Redesigning a minibinder for a bacterial YdhG-like protein

The target, a bacterial YdhG-like domain-containing protein: MNQSNFQIIFNQLRTFLKKHENELIVKTDSEATYYLDSERVFQKNNKPYFFGSVSIKKNYVSYYLMPVYVFPELLDHISPELKKRMQGKSCFNFKTNDEELFEELGELTDQSFERFKKEGMI

The starting 74-residue minibinder: GKLTPIEVMIFGFQEILEYAPDEDEEEVLKIIDKMVDKLSKAKDEEEKQKLADELEEKLEKLVEELIEKRARRQ

The two are predicted to dock like this:
């Protein structure tokens, strides 16, 4: 069973989100999920905008990043290898530790955070 | 409601993430991806807002179905 490997991957990916937590809201912080909201809310219902999360799933560790879903041009310069790990428009799935891809994802996370700030989503 | 096109995208994604079972998440997200593609192809802001309103209505129905499906698994 690869759950201990997934925990290693989760812990590394969590650090990329945690870097920005002081300007965001930690909604969930558990052994299997780290989930960040923005302080900005929908006027309609006062529910916060989702920013990003990382979760241990059955078959992989999934990393979600709302800014790339809304502003897909953030993906224009990511490597083909990182792009291959995408499921849909904003989810990256990992089964193995890949330090180079993780560093690239960390940079994308920083760019994503700054883009949401620029656009008033944070 | 009157969500902007960007807000509808955020709302749809995060509601699916909250209510879809992990095993169904990929399939349900594909439904919203198709509607997001329609938004990106809108010719002007008026059409984009009209499509966003249609997407919001569809999302509300989809989320209701996800909630009902989850309740029946209990």

The site centres on a largely hydrophobic patch formed by the target's Phe42, Tyr49, Phe50, Tyr64, Met66, Tyr69 and Val70. The binder's first helix lies across it, while acidic side chains from all three helices meet the target's Lys44, Lys47, Lys57 and Lys89.

All structures and binding outcomes here are computed, and none is confirmed by experiment. Each candidate modifies the baseline, meaning the best design so far.

1. Q: Would F13K tighten or loosen the grip on the target? A: It is predicted to loosen it greatly. The binder's Phe13, in the first helix, nestles among target Phe50, Tyr64, Met66, Tyr69 and Ser90. With lysine, no reliable complex emerges, probably because burying a charge there is costly.

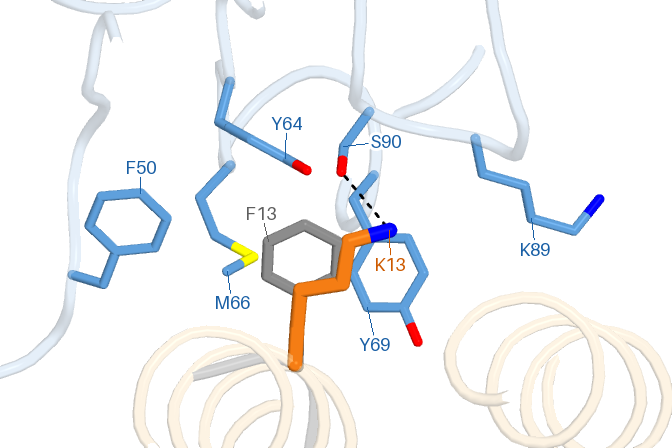
F13K beside target Phe50, Tyr64, Met66 and Tyr69, with the old side chain gray, the new one orange and target residues blue. Here and below, any dashes link polar atoms that lie close in one sampled model; the text goes by what most predictions agree on, which may be fewer bonds.

2. Q: Suppose F13W were present. Would binding suffer? A: Yes, in the prediction. Tryptophan keeps phenylalanine's partners and adds a hydrogen bond to target Ser90, but binder Ile6 loses target Phe71. The larger ring may disturb how the helix sits.

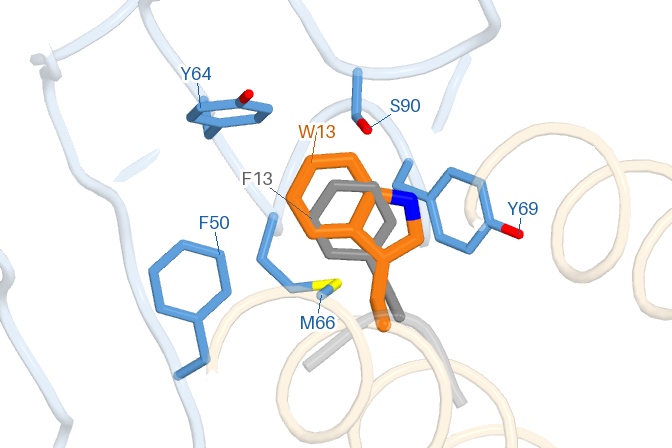
F13W with target Phe50, Tyr64, Met66, Tyr69 and Ser90.

3. Q: Would I6N with D22P make the binder better? A: Probably not; it looks worse. Binder Ile6 touches target Val70, Phe71 and Met121, whereas polar asparagine keeps only Val70. In the second helix, proline removes the salt bridge to target Lys57. Either loss could matter.

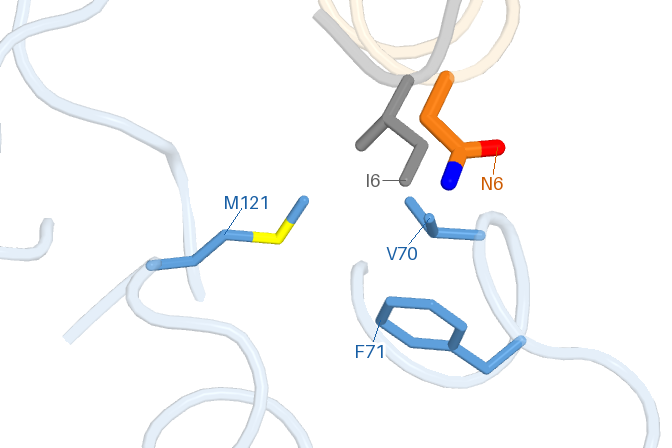
I6N with target Val70, Phe71 and Met121.

4. Q: What should we expect M9I with D22P to do to binding? A: The prediction is that they weaken it. Binder Met9 spans target Tyr69 and Val70, while the shorter, branched isoleucine reaches only Tyr69. The bridge to target Lys57 goes again, so the blame cannot be divided.

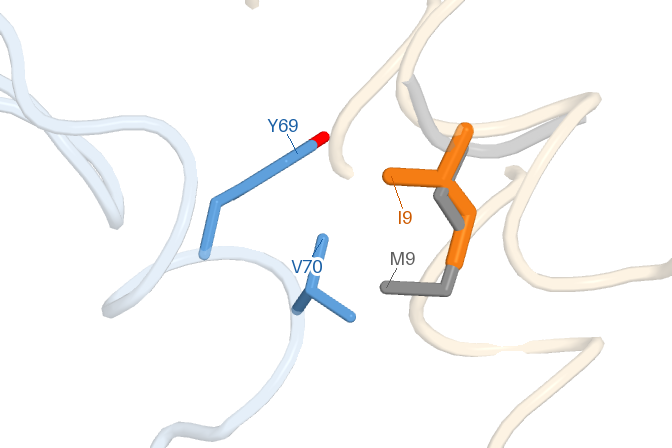
M9I with target Tyr69 and Val70.

5. Q: Would L3F tighten or loosen the grip? A: Tighten it, according to the prediction. In the binder's opening loop, Leu3 rests on target Lys44. Phenylalanine also reaches target Phe42, and binder Glu7 gains a hydrogen bond to the backbone of target Gln43. These gains seem to outweigh some lost packing at binder Ile6 and Met9. L3F joins the baseline.

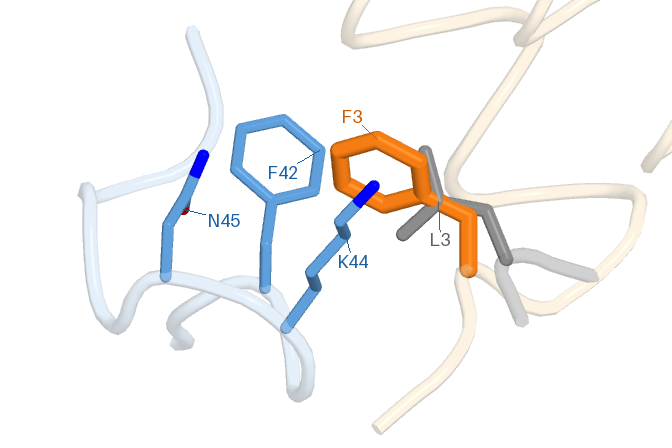
L3F with target Phe42, Lys44 and Asn45.

6. Q: Suppose F13W and E15D were present. Would binding suffer? A: Yes, predicted binding is far poorer. The binder has no convincing placement. Tryptophan is already unfavorable alone, and binder Glu15 only grazes target Lys47 in this baseline, so the contacts leave the size of the drop unexplained.

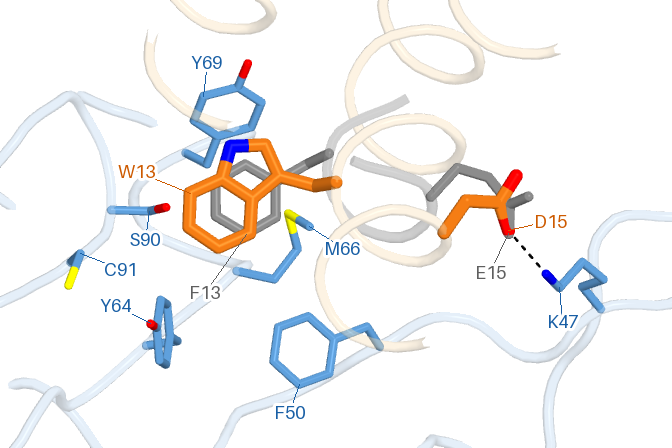
F13W and E15D with target Lys47, Phe50, Tyr64 and Tyr69.

7. Q: Would F13W with E25I improve the binder? A: Probably not; it looks much worse. Isoleucine cannot make binder Glu25's hydrogen bond to target Tyr64, which also borders binder position 13. The complex becomes uncertain, perhaps because both changes disturb the same region.

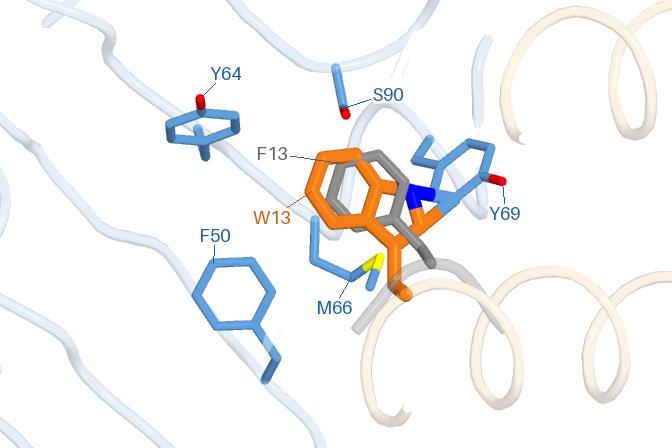
F13W with target Phe50, Tyr64, Met66 and Tyr69.

8. Q: What would E7I with M9V do to binding, if anything? A: They are expected to weaken it sharply. Binder Glu7 hydrogen-bonds to the target's Tyr49 and Gln43 backbone, which isoleucine cannot do, while binder Met9 now only brushes the target. No dependable arrangement is found, and losing the glutamate is the likelier cause.

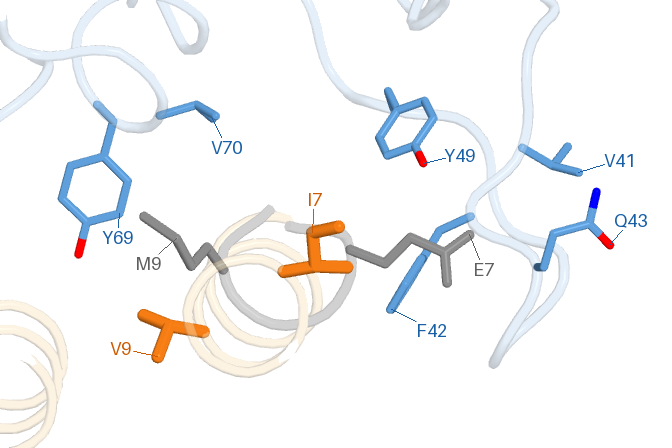
E7I and M9V with target Phe42, Gln43, Tyr49, Tyr69 and Val70.

9. Q: Would T4D with E26K tighten or loosen the grip? A: The modelled grip is far looser. Binder Thr4 hardly meets target Gln43, while binder Glu26 hydrogen-bonds to target Gln87. Reversing that glutamate's charge may suit a lysine-rich site badly, but without a trustworthy structure the cause stays open.

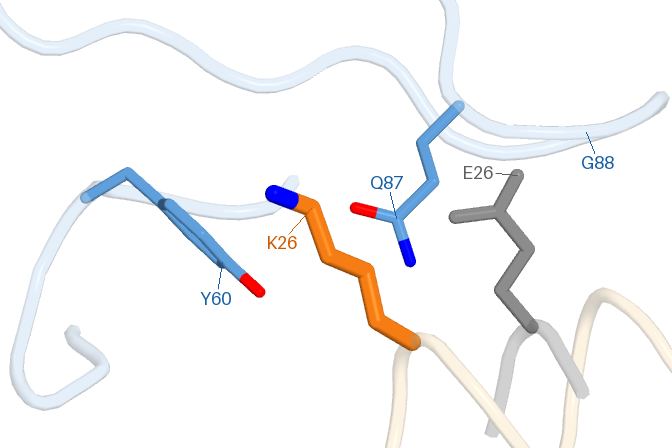
E26K with target Tyr60, Gln87 and Gly88.

10. Q: Suppose E7T were present. Would this be a poorer binder? A: Yes, a much poorer one is predicted. Threonine still touches target Phe42 but loses the hydrogen bonds to target Tyr49 and Gln43, and binder Phe3 slips off Phe42. This single change suggests that glutamate's reach and hydrogen bonding matter.

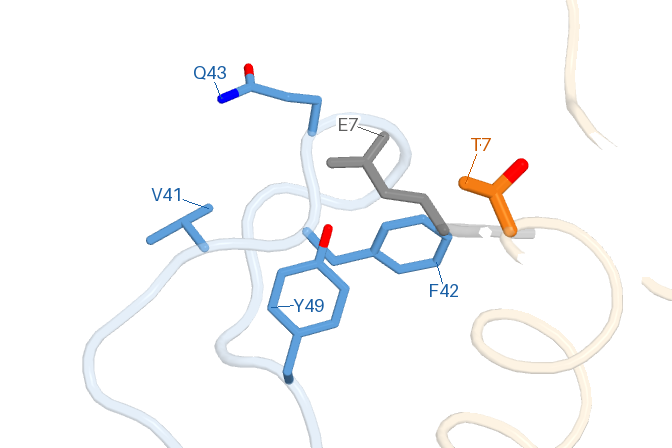
E7T with target Phe42, Gln43 and Tyr49.

11. Q: Would E26R with D37I make the binder better? A: Probably not; it looks worse. Both second-helix positions stay in contact, but arginine loses the hydrogen bond to target Gln87, and isoleucine loses the salt bridge to target Lys89. Packing alone seems a poor substitute.

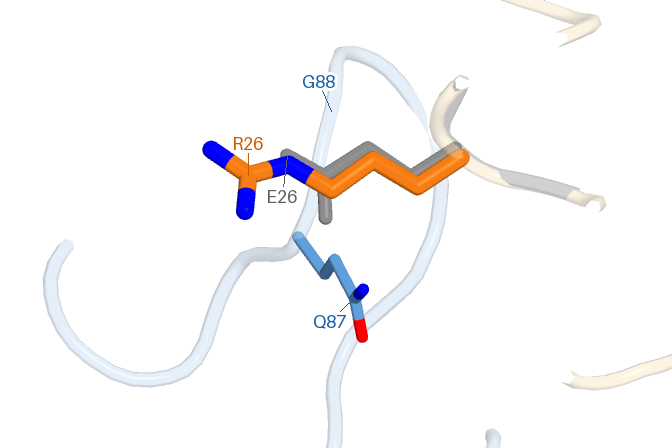
E26R with target Gln87 and Gly88.

12. Q: What should we expect from E7V with E25I? A: Much weaker predicted binding. These hydrophobic side chains give up the hydrogen bonds to target Gln43, Tyr49 and Tyr64, although isoleucine still leans on Tyr64. The binder shifts, suggesting that the glutamates help position it.

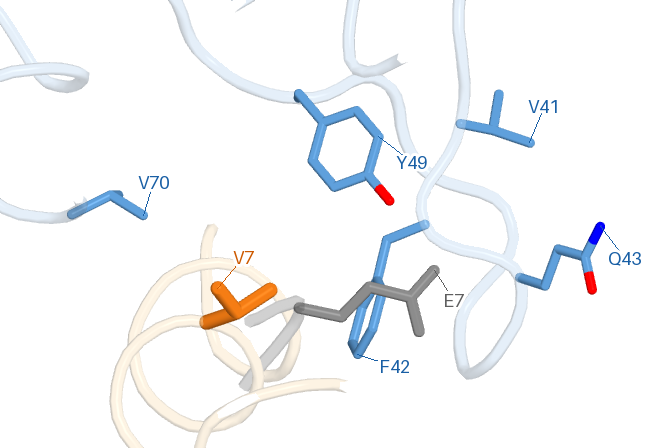
E7V with target Phe42, Gln43, Tyr49 and Val70.

13. Q: Would F13L tighten or loosen the grip? A: It is predicted to loosen it. Leucine retains target Met66 and Tyr69 but misses Phe50, Tyr64 and Ser90. Being hydrophobic is apparently not enough without the breadth of the ring.

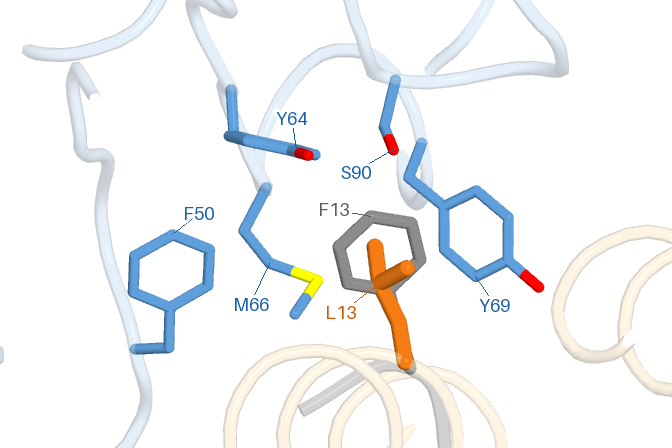
F13L with target Phe50, Tyr64, Met66, Tyr69 and Ser90.

14. Q: Suppose K2L and F13Y were present. Would binding suffer? A: Yes, severely, in the prediction. Binder Lys2 has only glancing contacts to lose. Tyrosine, however, lets go of target Phe50, Tyr64 and Ser90, and binder Glu7 loses its bond to target Gln43. The added hydroxyl may fit poorly, though it is not tested alone.

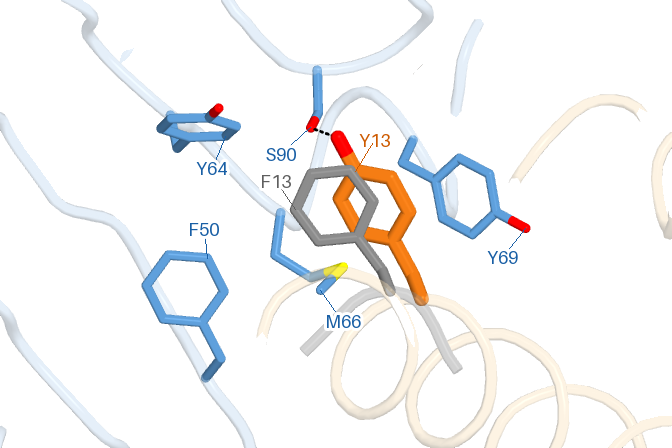
F13Y with target Phe50, Tyr64, Met66, Tyr69 and Ser90.

15. Q: Would G1Q with F11Y improve the binder? A: Probably, yes. At the binder's tip, glutamine settles against target Lys44, which glycine scarcely reaches. Tyrosine preserves the aromatic contact with target Phe42, while binder Glu26 loses its hydrogen bond to target Gln87. The added packing may help, but neither change is isolated. Both enter the baseline.

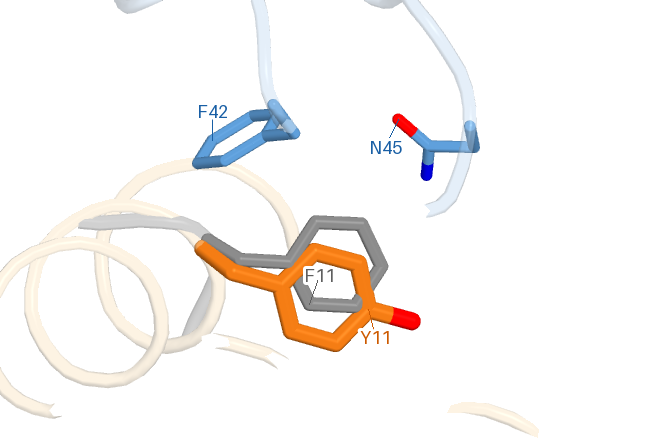
F11Y with target Phe42 and Asn45.

16. Q: What would Q14W with D22H do to binding, if anything? A: They are expected to weaken it greatly. Binder Gln14 hydrogen-bonds to the target backbone at Pro48 and Phe50. Tryptophan bonds to target Tyr35 instead, and its bulk may explain why binder Leu17 leaves Phe50. Histidine also forfeits the salt bridge to target Lys57.

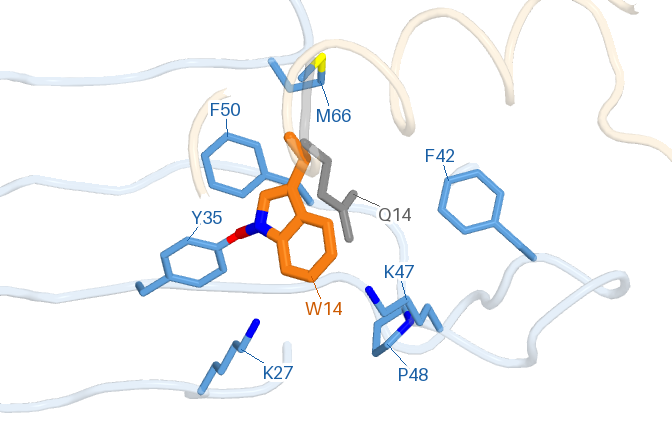
Q14W with target Tyr35, Lys47, Pro48 and Phe50.

17. Q: Would Y11I with F13L tighten or loosen the grip? A: The computed grip is much looser. Isoleucine still meets target Phe42, but leucine again misses target Phe50, Tyr64 and Ser90. Binder Gln1, Ile6 and Glu7 also lose packing, so removing both rings may unsettle the wider interface.

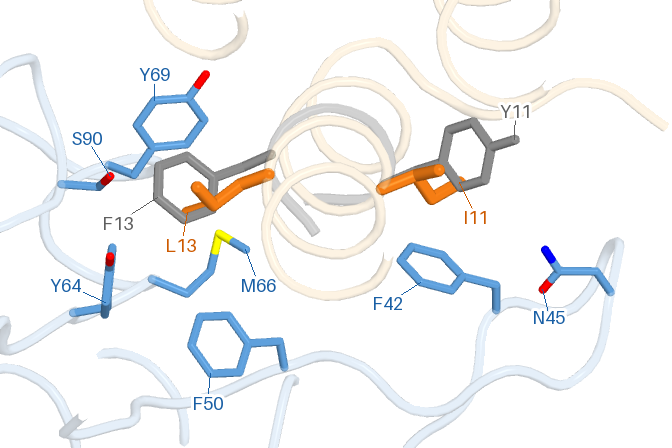
Y11I and F13L with target Phe42, Phe50, Tyr64, Met66 and Tyr69.

18. Q: Suppose Q14A and I32L were present. Would this be a poorer binder? A: No, a better one is predicted. Alanine gives up glutamine's hydrogen bonds but stays against target Phe50, which binder Ile10 now reaches too. In the second helix, leucine turns a marginal touch on target Tyr69 into steady packing. A closer hydrophobic fit may explain the pair's gain, and both join the baseline.

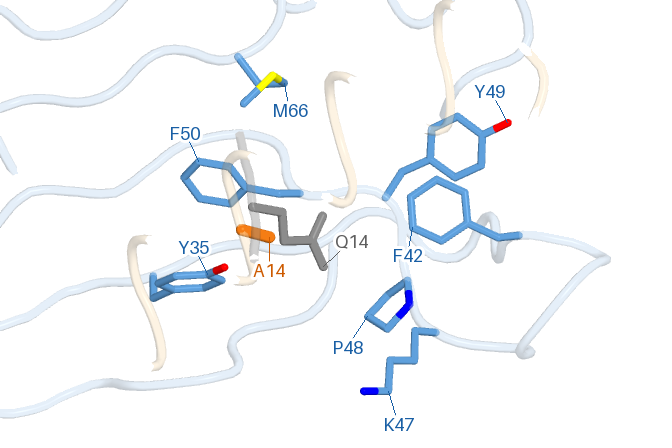
Q14A with target Phe42, Pro48 and Phe50.

19. Q: Would D22E make the binder better? A: Probably not; it looks about the same. The longer acid still lies against target Lys57, trading the salt bridge for a hydrogen bond to the backbone of target Lys58. The exchange seems even, and the baseline keeps Asp22.

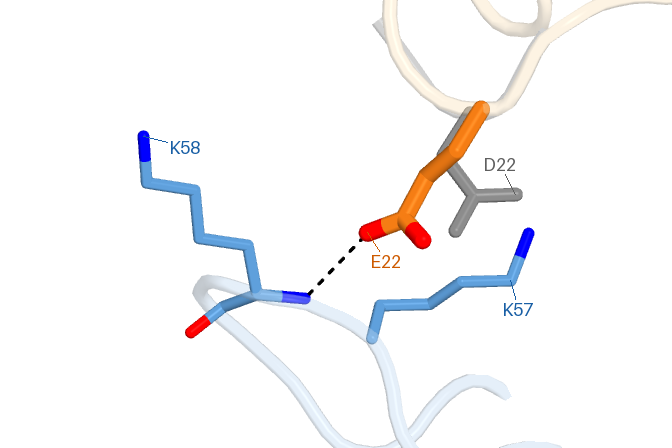
D22E with target Lys57 and Lys58.

The best design overall is candidate 18, which carries G1Q, L3F, F11Y, Q14A and I32L. Its modelled interface is confident, and it is predicted to bind far better than the starting design.

Its sequence: QKFTPIEVMIYGFAEILEYAPDEDEEEVLKILDKMVDKLSKAKDEEEKQKLADELEEKLEKLVEELIEKRARRQ

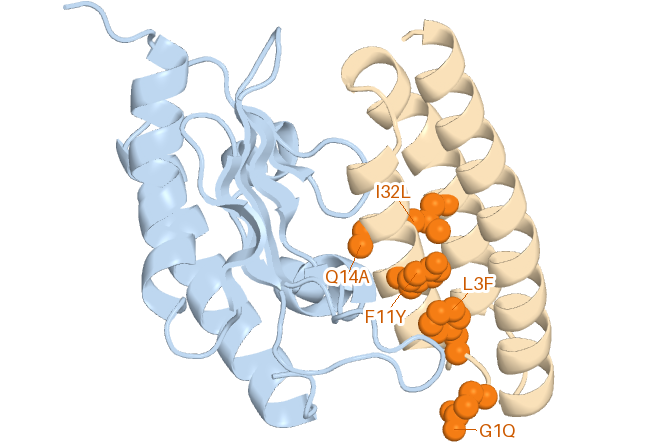
The final complex, with the target pale blue, the binder pale orange and side chains that differ from the start as orange spheres.

So what does this target want? The predictions favor a first helix anchored by Phe13 in the hydrophobic patch and by Glu7, which hydrogen-bonds to target Tyr49. The binder's Ile6, Met9, Ile10 and Leu17 supply the surrounding nonpolar surface. Phenylalanine is favored at binder position 3, while Gln1 with Tyr11, and Ala14 with Leu32, are supported only as pairs.

Around that core, the predictions favor keeping the second helix acidic: positions 22, 25, 26 and 37 meet the target's Lys57, Tyr64, Gln87 and Lys89, and either acid serves at 22. They argue against charged, smaller or larger replacements for binder Phe13, and against short or hydrophobic ones for Glu7. Bulk at position 14, proline at 22 and positive charge at 26 also look best avoided, though that evidence comes only from combined changes.